Interviewer: What is the target, and where does the binder sit on it?

Designer: It is a glutaredoxin, and the site spans several strands, nearby loops and a glutamate-rich helix. All structures and binding effects here are inferred by computation rather than observed.

Interviewer: The target sequence is: MSDFDQVPGEEPQVDERPRVTVYVKPSGKGLPVCQGCKATLRKLDEAGIPHNKIIVHDDHLELIDELKREATALGVACEMPFVHVYYPATTDETTWFGYQPDKINKLKEDHS

The starting binder, an 80-residue minibinder, is: QEEEEEEESYLFSREMQKKLDKVVKELLKVFRKYKNKEISAEEALEMLEKIMEENPEIRYYAAYWARLLIKKIKRDLEKQ

What's the likely effect of Q17E/K71Y?

Designer: Likely a large loss in binding. Binder Q17, in helix 1, hydrogen-bonds to the backbone of target K53, and binder K71, in helix 3, forms a salt bridge with target E70. The variant has no reliable predicted placement. Glutamate lacks glutamine's hydrogen-bond donor and tyrosine lacks lysine's charge, so either mutation could be responsible.

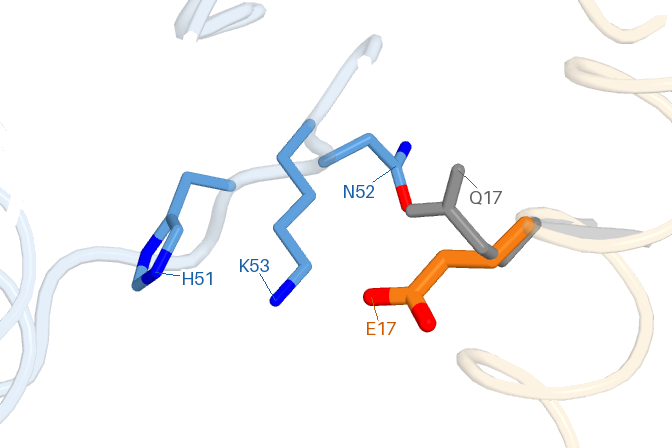
Q17E near target H51, N52 and K53, overlaid on the earlier pose, with the old side chain gray, the new one orange and target residues blue. The close-ups each come from a single predicted structure, whose polar contacts are dashed; a bond that most other predictions lack is treated as absent in the text.

Interviewer: If we introduced R59W, should we expect the binder to improve?

Designer: No, expect no meaningful change. Neither side chain at this helix 3 position holds a lasting contact with the target. The binder repositions, gaining links from its R32 to target D59 and E62 but losing the contact between its V24 and target I54. We keep the starting design.

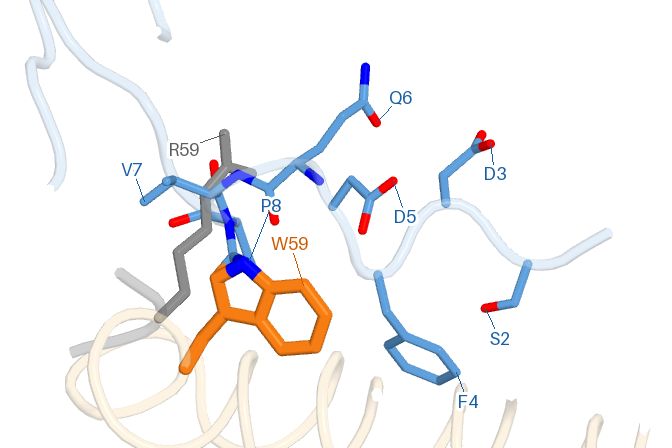
R59W with target residues S2 through P8.

Interviewer: Is the interaction with the target likely to be reinforced by L28F?

Designer: Yes, likely reinforced. In helix 1, leucine rests against target H60, while phenylalanine reaches both H60 and L63. The larger ring probably fills hydrophobic space that leucine leaves open. This variant becomes the working design.

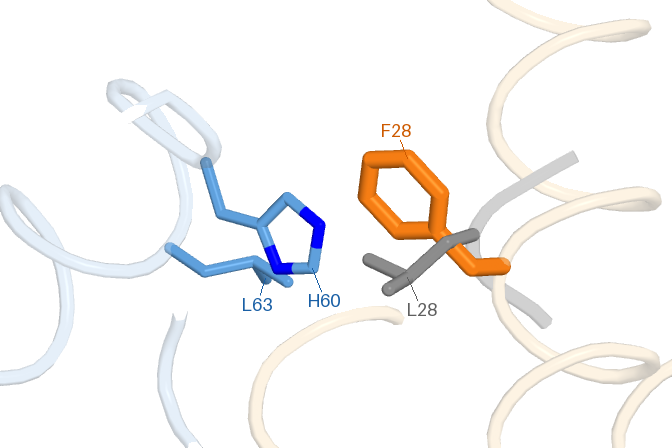
L28F with target H60 and L63.

Interviewer: Does the F12Y variant bind less or more avidly than the working design?

Designer: About equally avidly, by prediction. This helix 1 ring trades target N52 for P50, while binder Y10 and L11 lose their contacts with target G48 and H51. The added hydroxyl brings no evident benefit, so F12 stays.

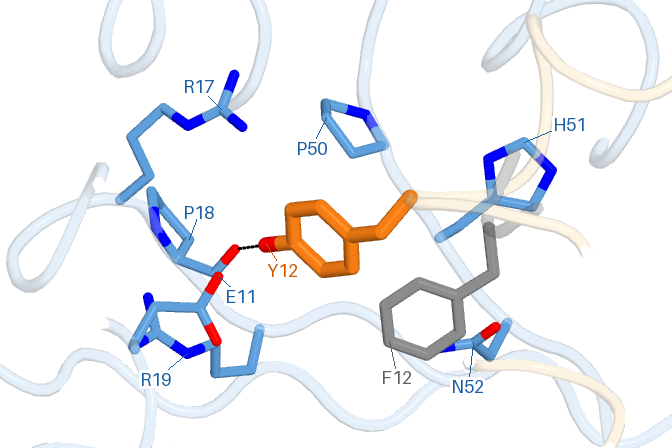
F12Y with target residues including R17, P50, H51 and N52.

Interviewer: Sort E57M into one of three bins: stronger binder, weaker binder, or no change.

Designer: Weaker binder, as modelled. Position 57 lies in a binder loop and has no persistent target contact as either residue, so the contacts don't explain the decline. We keep E57.

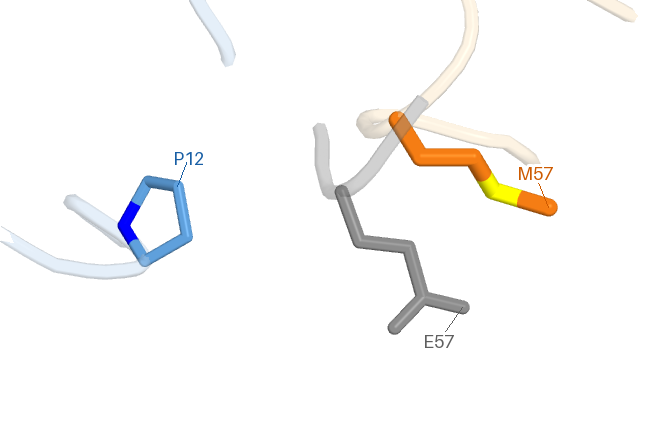
E57M with target P12.

Interviewer: Does Y64M give the target a stronger partner than the working design?

Designer: Yes, a stronger partner is predicted. The tyrosine, in helix 3, hydrogen-bonds to target E70 and lies against F82, H84 and T95. Methionine gives up the hydrogen bond and T95, but touches target Y23, E70, F82 and H84. Its flexible, nonpolar chain may fit among those rings better than a rigid tyrosine. Y64M joins the working design.

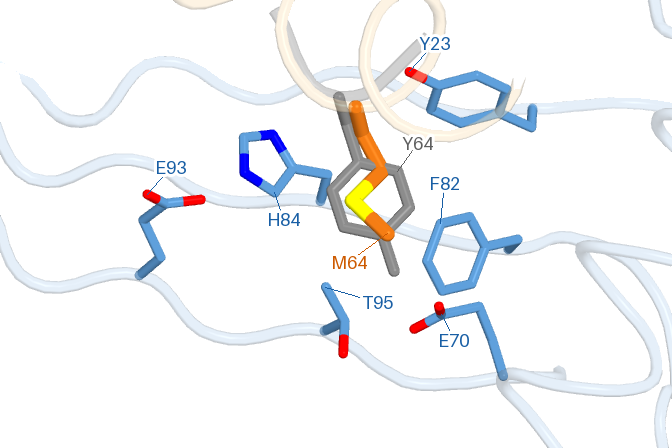
Y64M with target Y23, E70, F82, H84, E93 and T95.

Interviewer: What's the likely effect of L20A/K72D?

Designer: Likely a large loss in binding. In helix 1, L20 covers target N52 and I54, which alanine no longer reaches. In helix 3, K72 lies along target E62 and E66; aspartate pairs with target R69 but puts negative charge beside E66. The binder also moves, and its Q17 and V24 lose their hold on the N52–I54 strand. Lost packing and repulsion could both contribute, and we keep neither mutation.

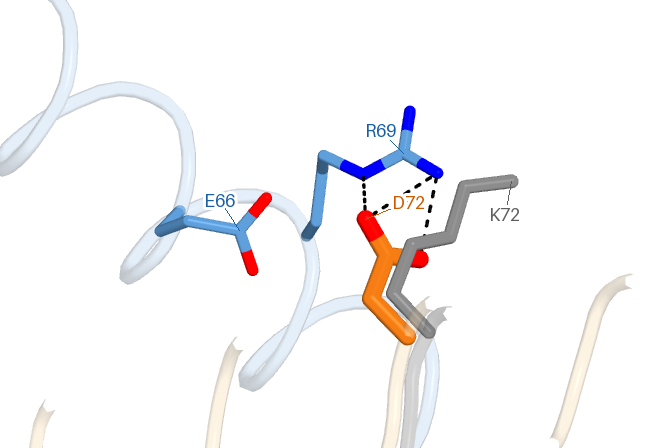
K72D with target E66 and R69, the old binder overlaid on the new pose.

Interviewer: If we introduced R75W, should we expect the binder to improve?

Designer: No, expect a steep decline. R75, in helix 3, forms a salt bridge with target E66 and leans on R69 despite their like charges. With tryptophan, no dependable complex emerges, possibly because a bulky neutral ring cannot replace that charge pair. R75 stays.

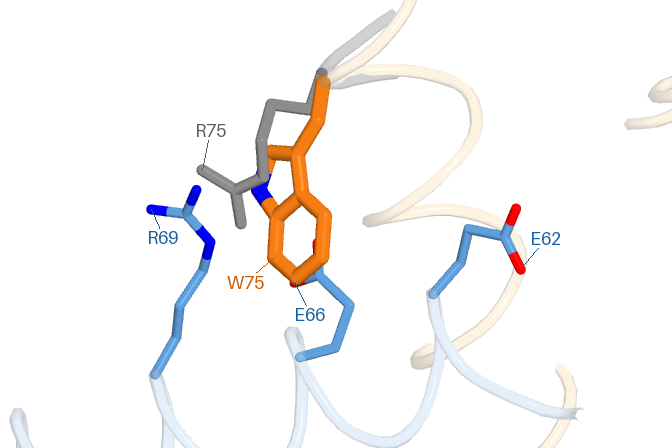
R75W overlaid on the earlier pose, with target E62, E66 and R69.

Interviewer: Is the interaction likely to be reinforced by L68D?

Designer: No, likely badly undermined. L68, in helix 3, nestles among target L63, E66, L67 and E70, and the variant finds no convincing placement. Aspartate would put a negative charge against leucines and between glutamates, probably costing both hydrophobic packing and charge compatibility. We retain L68.

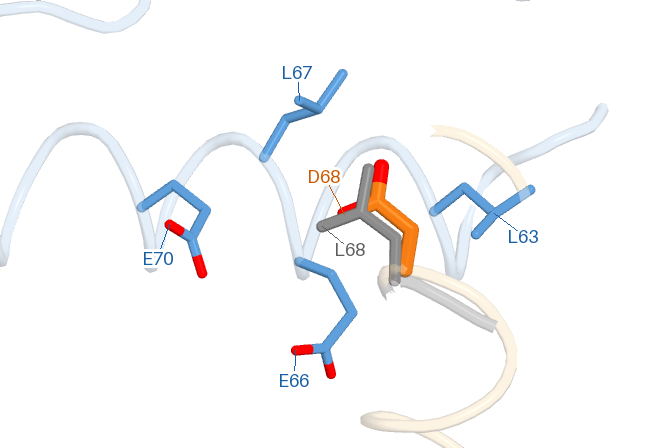
L68D overlaid on the earlier pose, with target L63, E66, L67 and E70.

Interviewer: Does the K71R variant bind less or more avidly than the working design?

Designer: More avidly, the prediction says. Both residues form a salt bridge with target E70, and the binder settles differently. Arginine's longer reach and broad charged group may suit the acidic helix better, though the contacts show no new partner. K71R is carried forward.

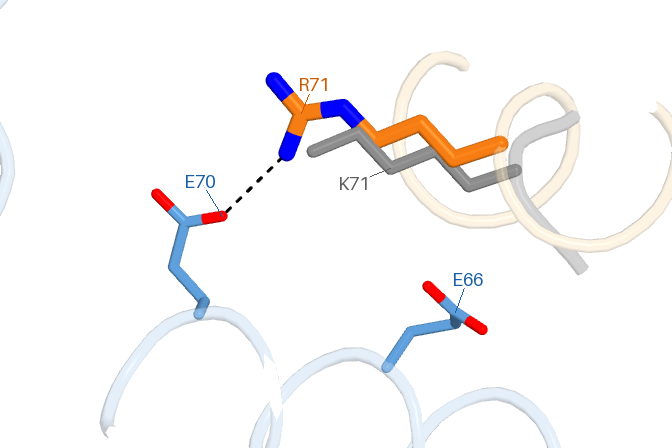
K71R with target E66 and E70.

Interviewer: Which bin does F31Y/Y61R belong in: stronger, weaker, or no change?

Designer: A much weaker binder, by computation. F31, in helix 1, rests on target E62. Y61, in helix 3, lies across target R19, V20 and N52, with a backbone hydrogen bond to T21. The variant's placement is uncertain. Arginine might repel R19, but this pair cannot separate that from the effect of F31Y. Both are dropped.

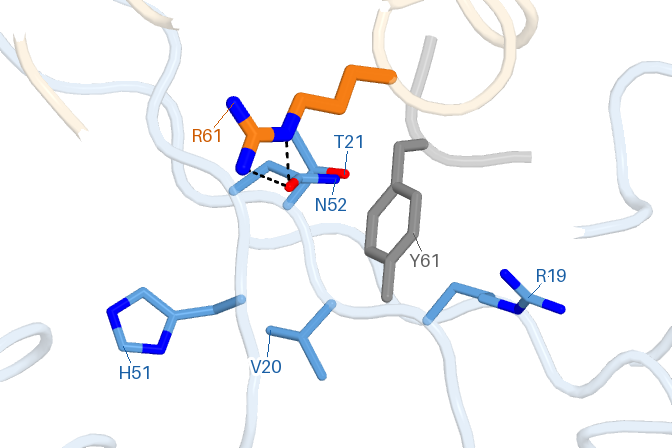
Y61R with target R19, V20, T21, H51 and N52.

Interviewer: Does R71M give the target a stronger partner?

Designer: No, a far weaker one is expected. Methionine is long but uncharged, so it cannot keep the salt bridge to target E70, and no trustworthy binding arrangement appears. Together with the lysine, arginine and tyrosine variants, this suggests position 71 needs positive charge. R71 stays.

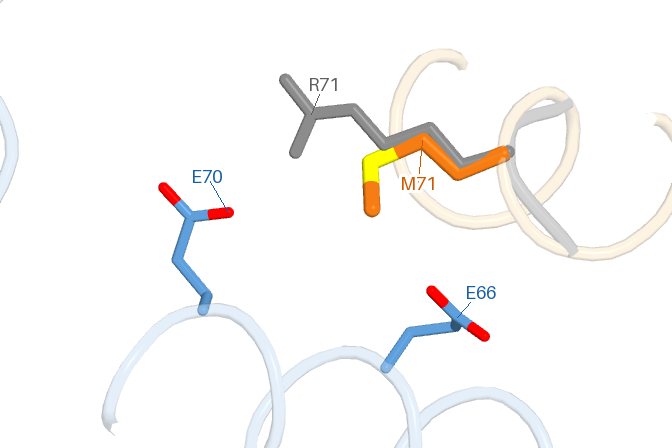
R71M overlaid on the earlier pose, with target E66 and E70.

Interviewer: What's the likely effect of Y61L?

Designer: Likely a large loss in binding. Leucine keeps target R19, N52 and the backbone hydrogen bond to T21, but misses V20. The binder shifts, and its Q17 loses a backbone hydrogen bond to target N52. Tyrosine's broad ring probably helps seat the binder on these strands, so we keep it.

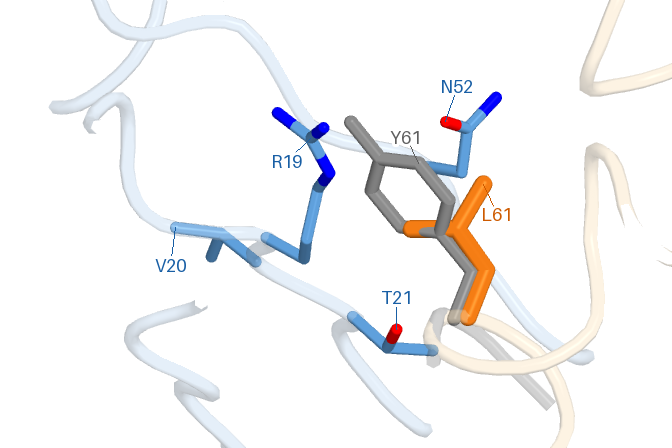
Y61L with target R19, V20, T21 and N52.

Interviewer: If we introduced E5P, should we expect an improvement?

Designer: No, expect no meaningful change. Neither residue engages the target consistently, although the binder moves. Proline can break a helix, but may matter little so near the start of helix 1. E5 stays.

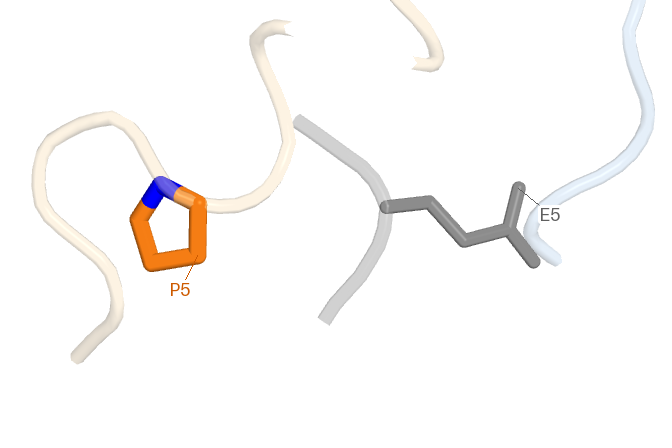
E5P, with the old binder overlaid on the new pose and no target residue close enough to draw.

Interviewer: Is the interaction likely to be reinforced by F31Y alone?

Designer: No, likely severely undermined. The ring still touches target E62, but the binder is displaced: its Q17 loses the backbone hydrogen bond to target N52, its M64 leaves E70, and its W65 leaves H60. The hydroxyl may be hard to accommodate here. This mutation could also account for the F31Y/Y61R result, leaving arginine's own effect unknown. F31 stays.

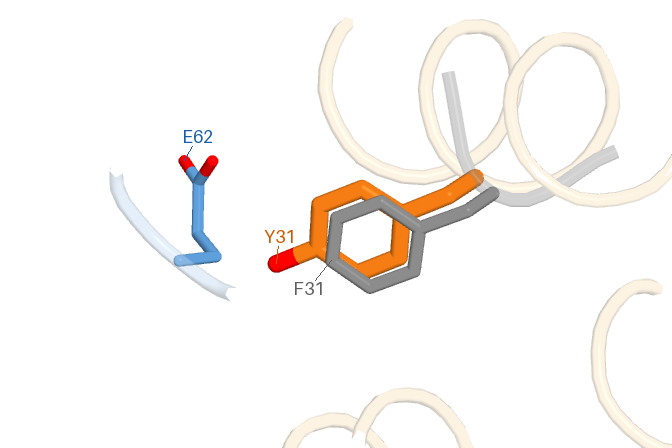
F31Y with target E62.

Interviewer: Does the E2N/W65L variant bind less or more avidly than the working design?

Designer: More avidly, as modelled. Position 2, in helix 1, has no stable target contact either way. At 65, in helix 3, leucine gives up target H60 but keeps Y23, I54, L63 and the backbone hydrogen bond to Y23. The binder resettles, bringing its F28 against target L63 and its L68 against E70, while its M64 leaves E70. A smaller side chain may let its neighbours fit better, but neither mutation is tested alone. Both enter the working design.

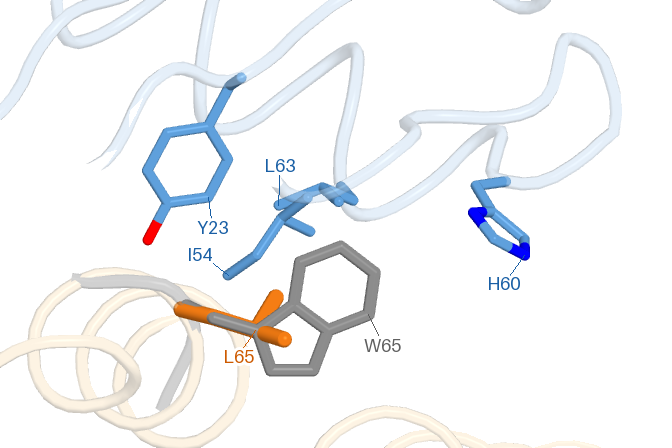
W65L with target Y23, I54, H60 and L63.

Interviewer: Sort F12Y/K33M: stronger, weaker, or no change.

Designer: No change predicted. Binder F12 now only grazes target R17, and tyrosine has no lasting contact. Position 33, also in helix 1, makes none as either residue, so little seems at stake. Neither mutation is kept.

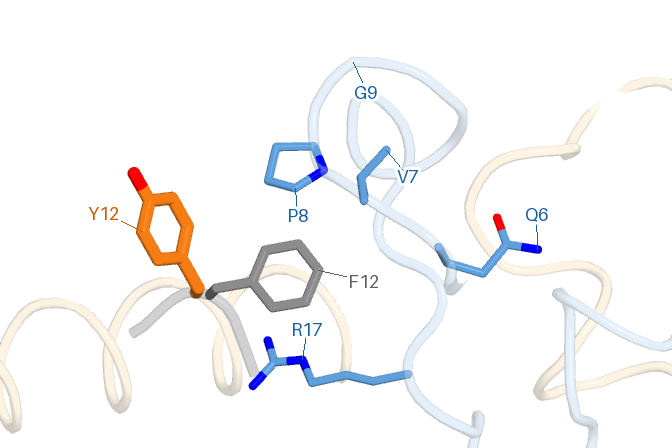
F12Y with target Q6, V7, P8, G9 and R17.

Interviewer: Does F12Y/E15R give the target a stronger partner?

Designer: No, an equivalent one is expected. Tyrosine again finds no regular partner, and neither does position 15 in helix 1, even with its charge reversed. The working design is unchanged.

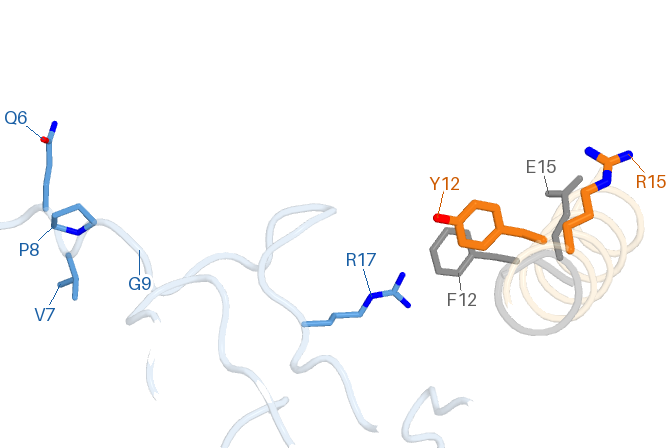
F12Y and E15R with target Q6, V7, P8, G9 and R17.

Interviewer: Which design comes out best overall?

Designer: The one carrying E2N/L28F/Y64M/W65L/K71R. It is predicted to bind far better than the start, with a confidently modelled interface. Its sequence is: QNEEEEEESYLFSREMQKKLDKVVKELFKVFRKYKNKEISAEEALEMLEKIMEENPEIRYYAAMLARLLIRKIKRDLEKQ

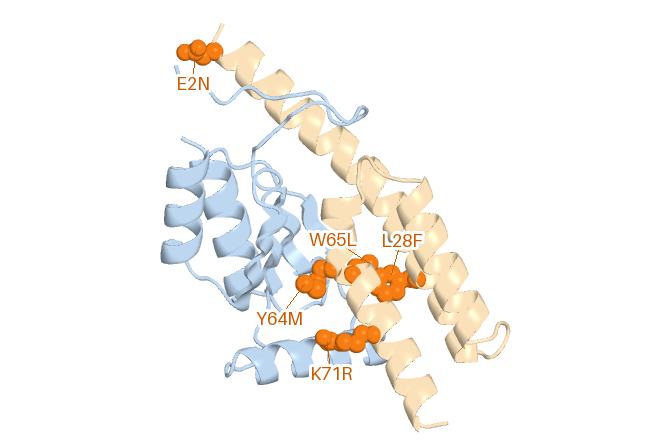
The whole final complex, with the target pale blue, the binder pale orange and side chains that differ from the start as orange spheres.

Interviewer: What does this target want from a binder?

Designer: The predictions favor a hydrophobic centre: binder F28 against target H60 and L63, M64 among Y23, F82 and H84, L65 against Y23, I54 and L63, and L68 against L63 and L67. Fit appears to matter more than size. They also favor tyrosine at binder 61, across target R19, V20 and N52, and phenylalanine at binder 31, beside target E62. Binder Q17, L20 and V24 line the target's N52–I54 strand, though none is tested alone.

Along the acidic helix, the predictions favor positive charge: binder R71 pairs with target E66 and E70, and R75 with E66, with K35 and K72 against E62. Avoid aspartate at binder 68, neutral replacements at 71 or 75, leucine at 61, a hydroxyl on the ring at 31, and methionine at 57. The mutations tried at binder 5, 12, 15, 33 and 59 make little predicted difference.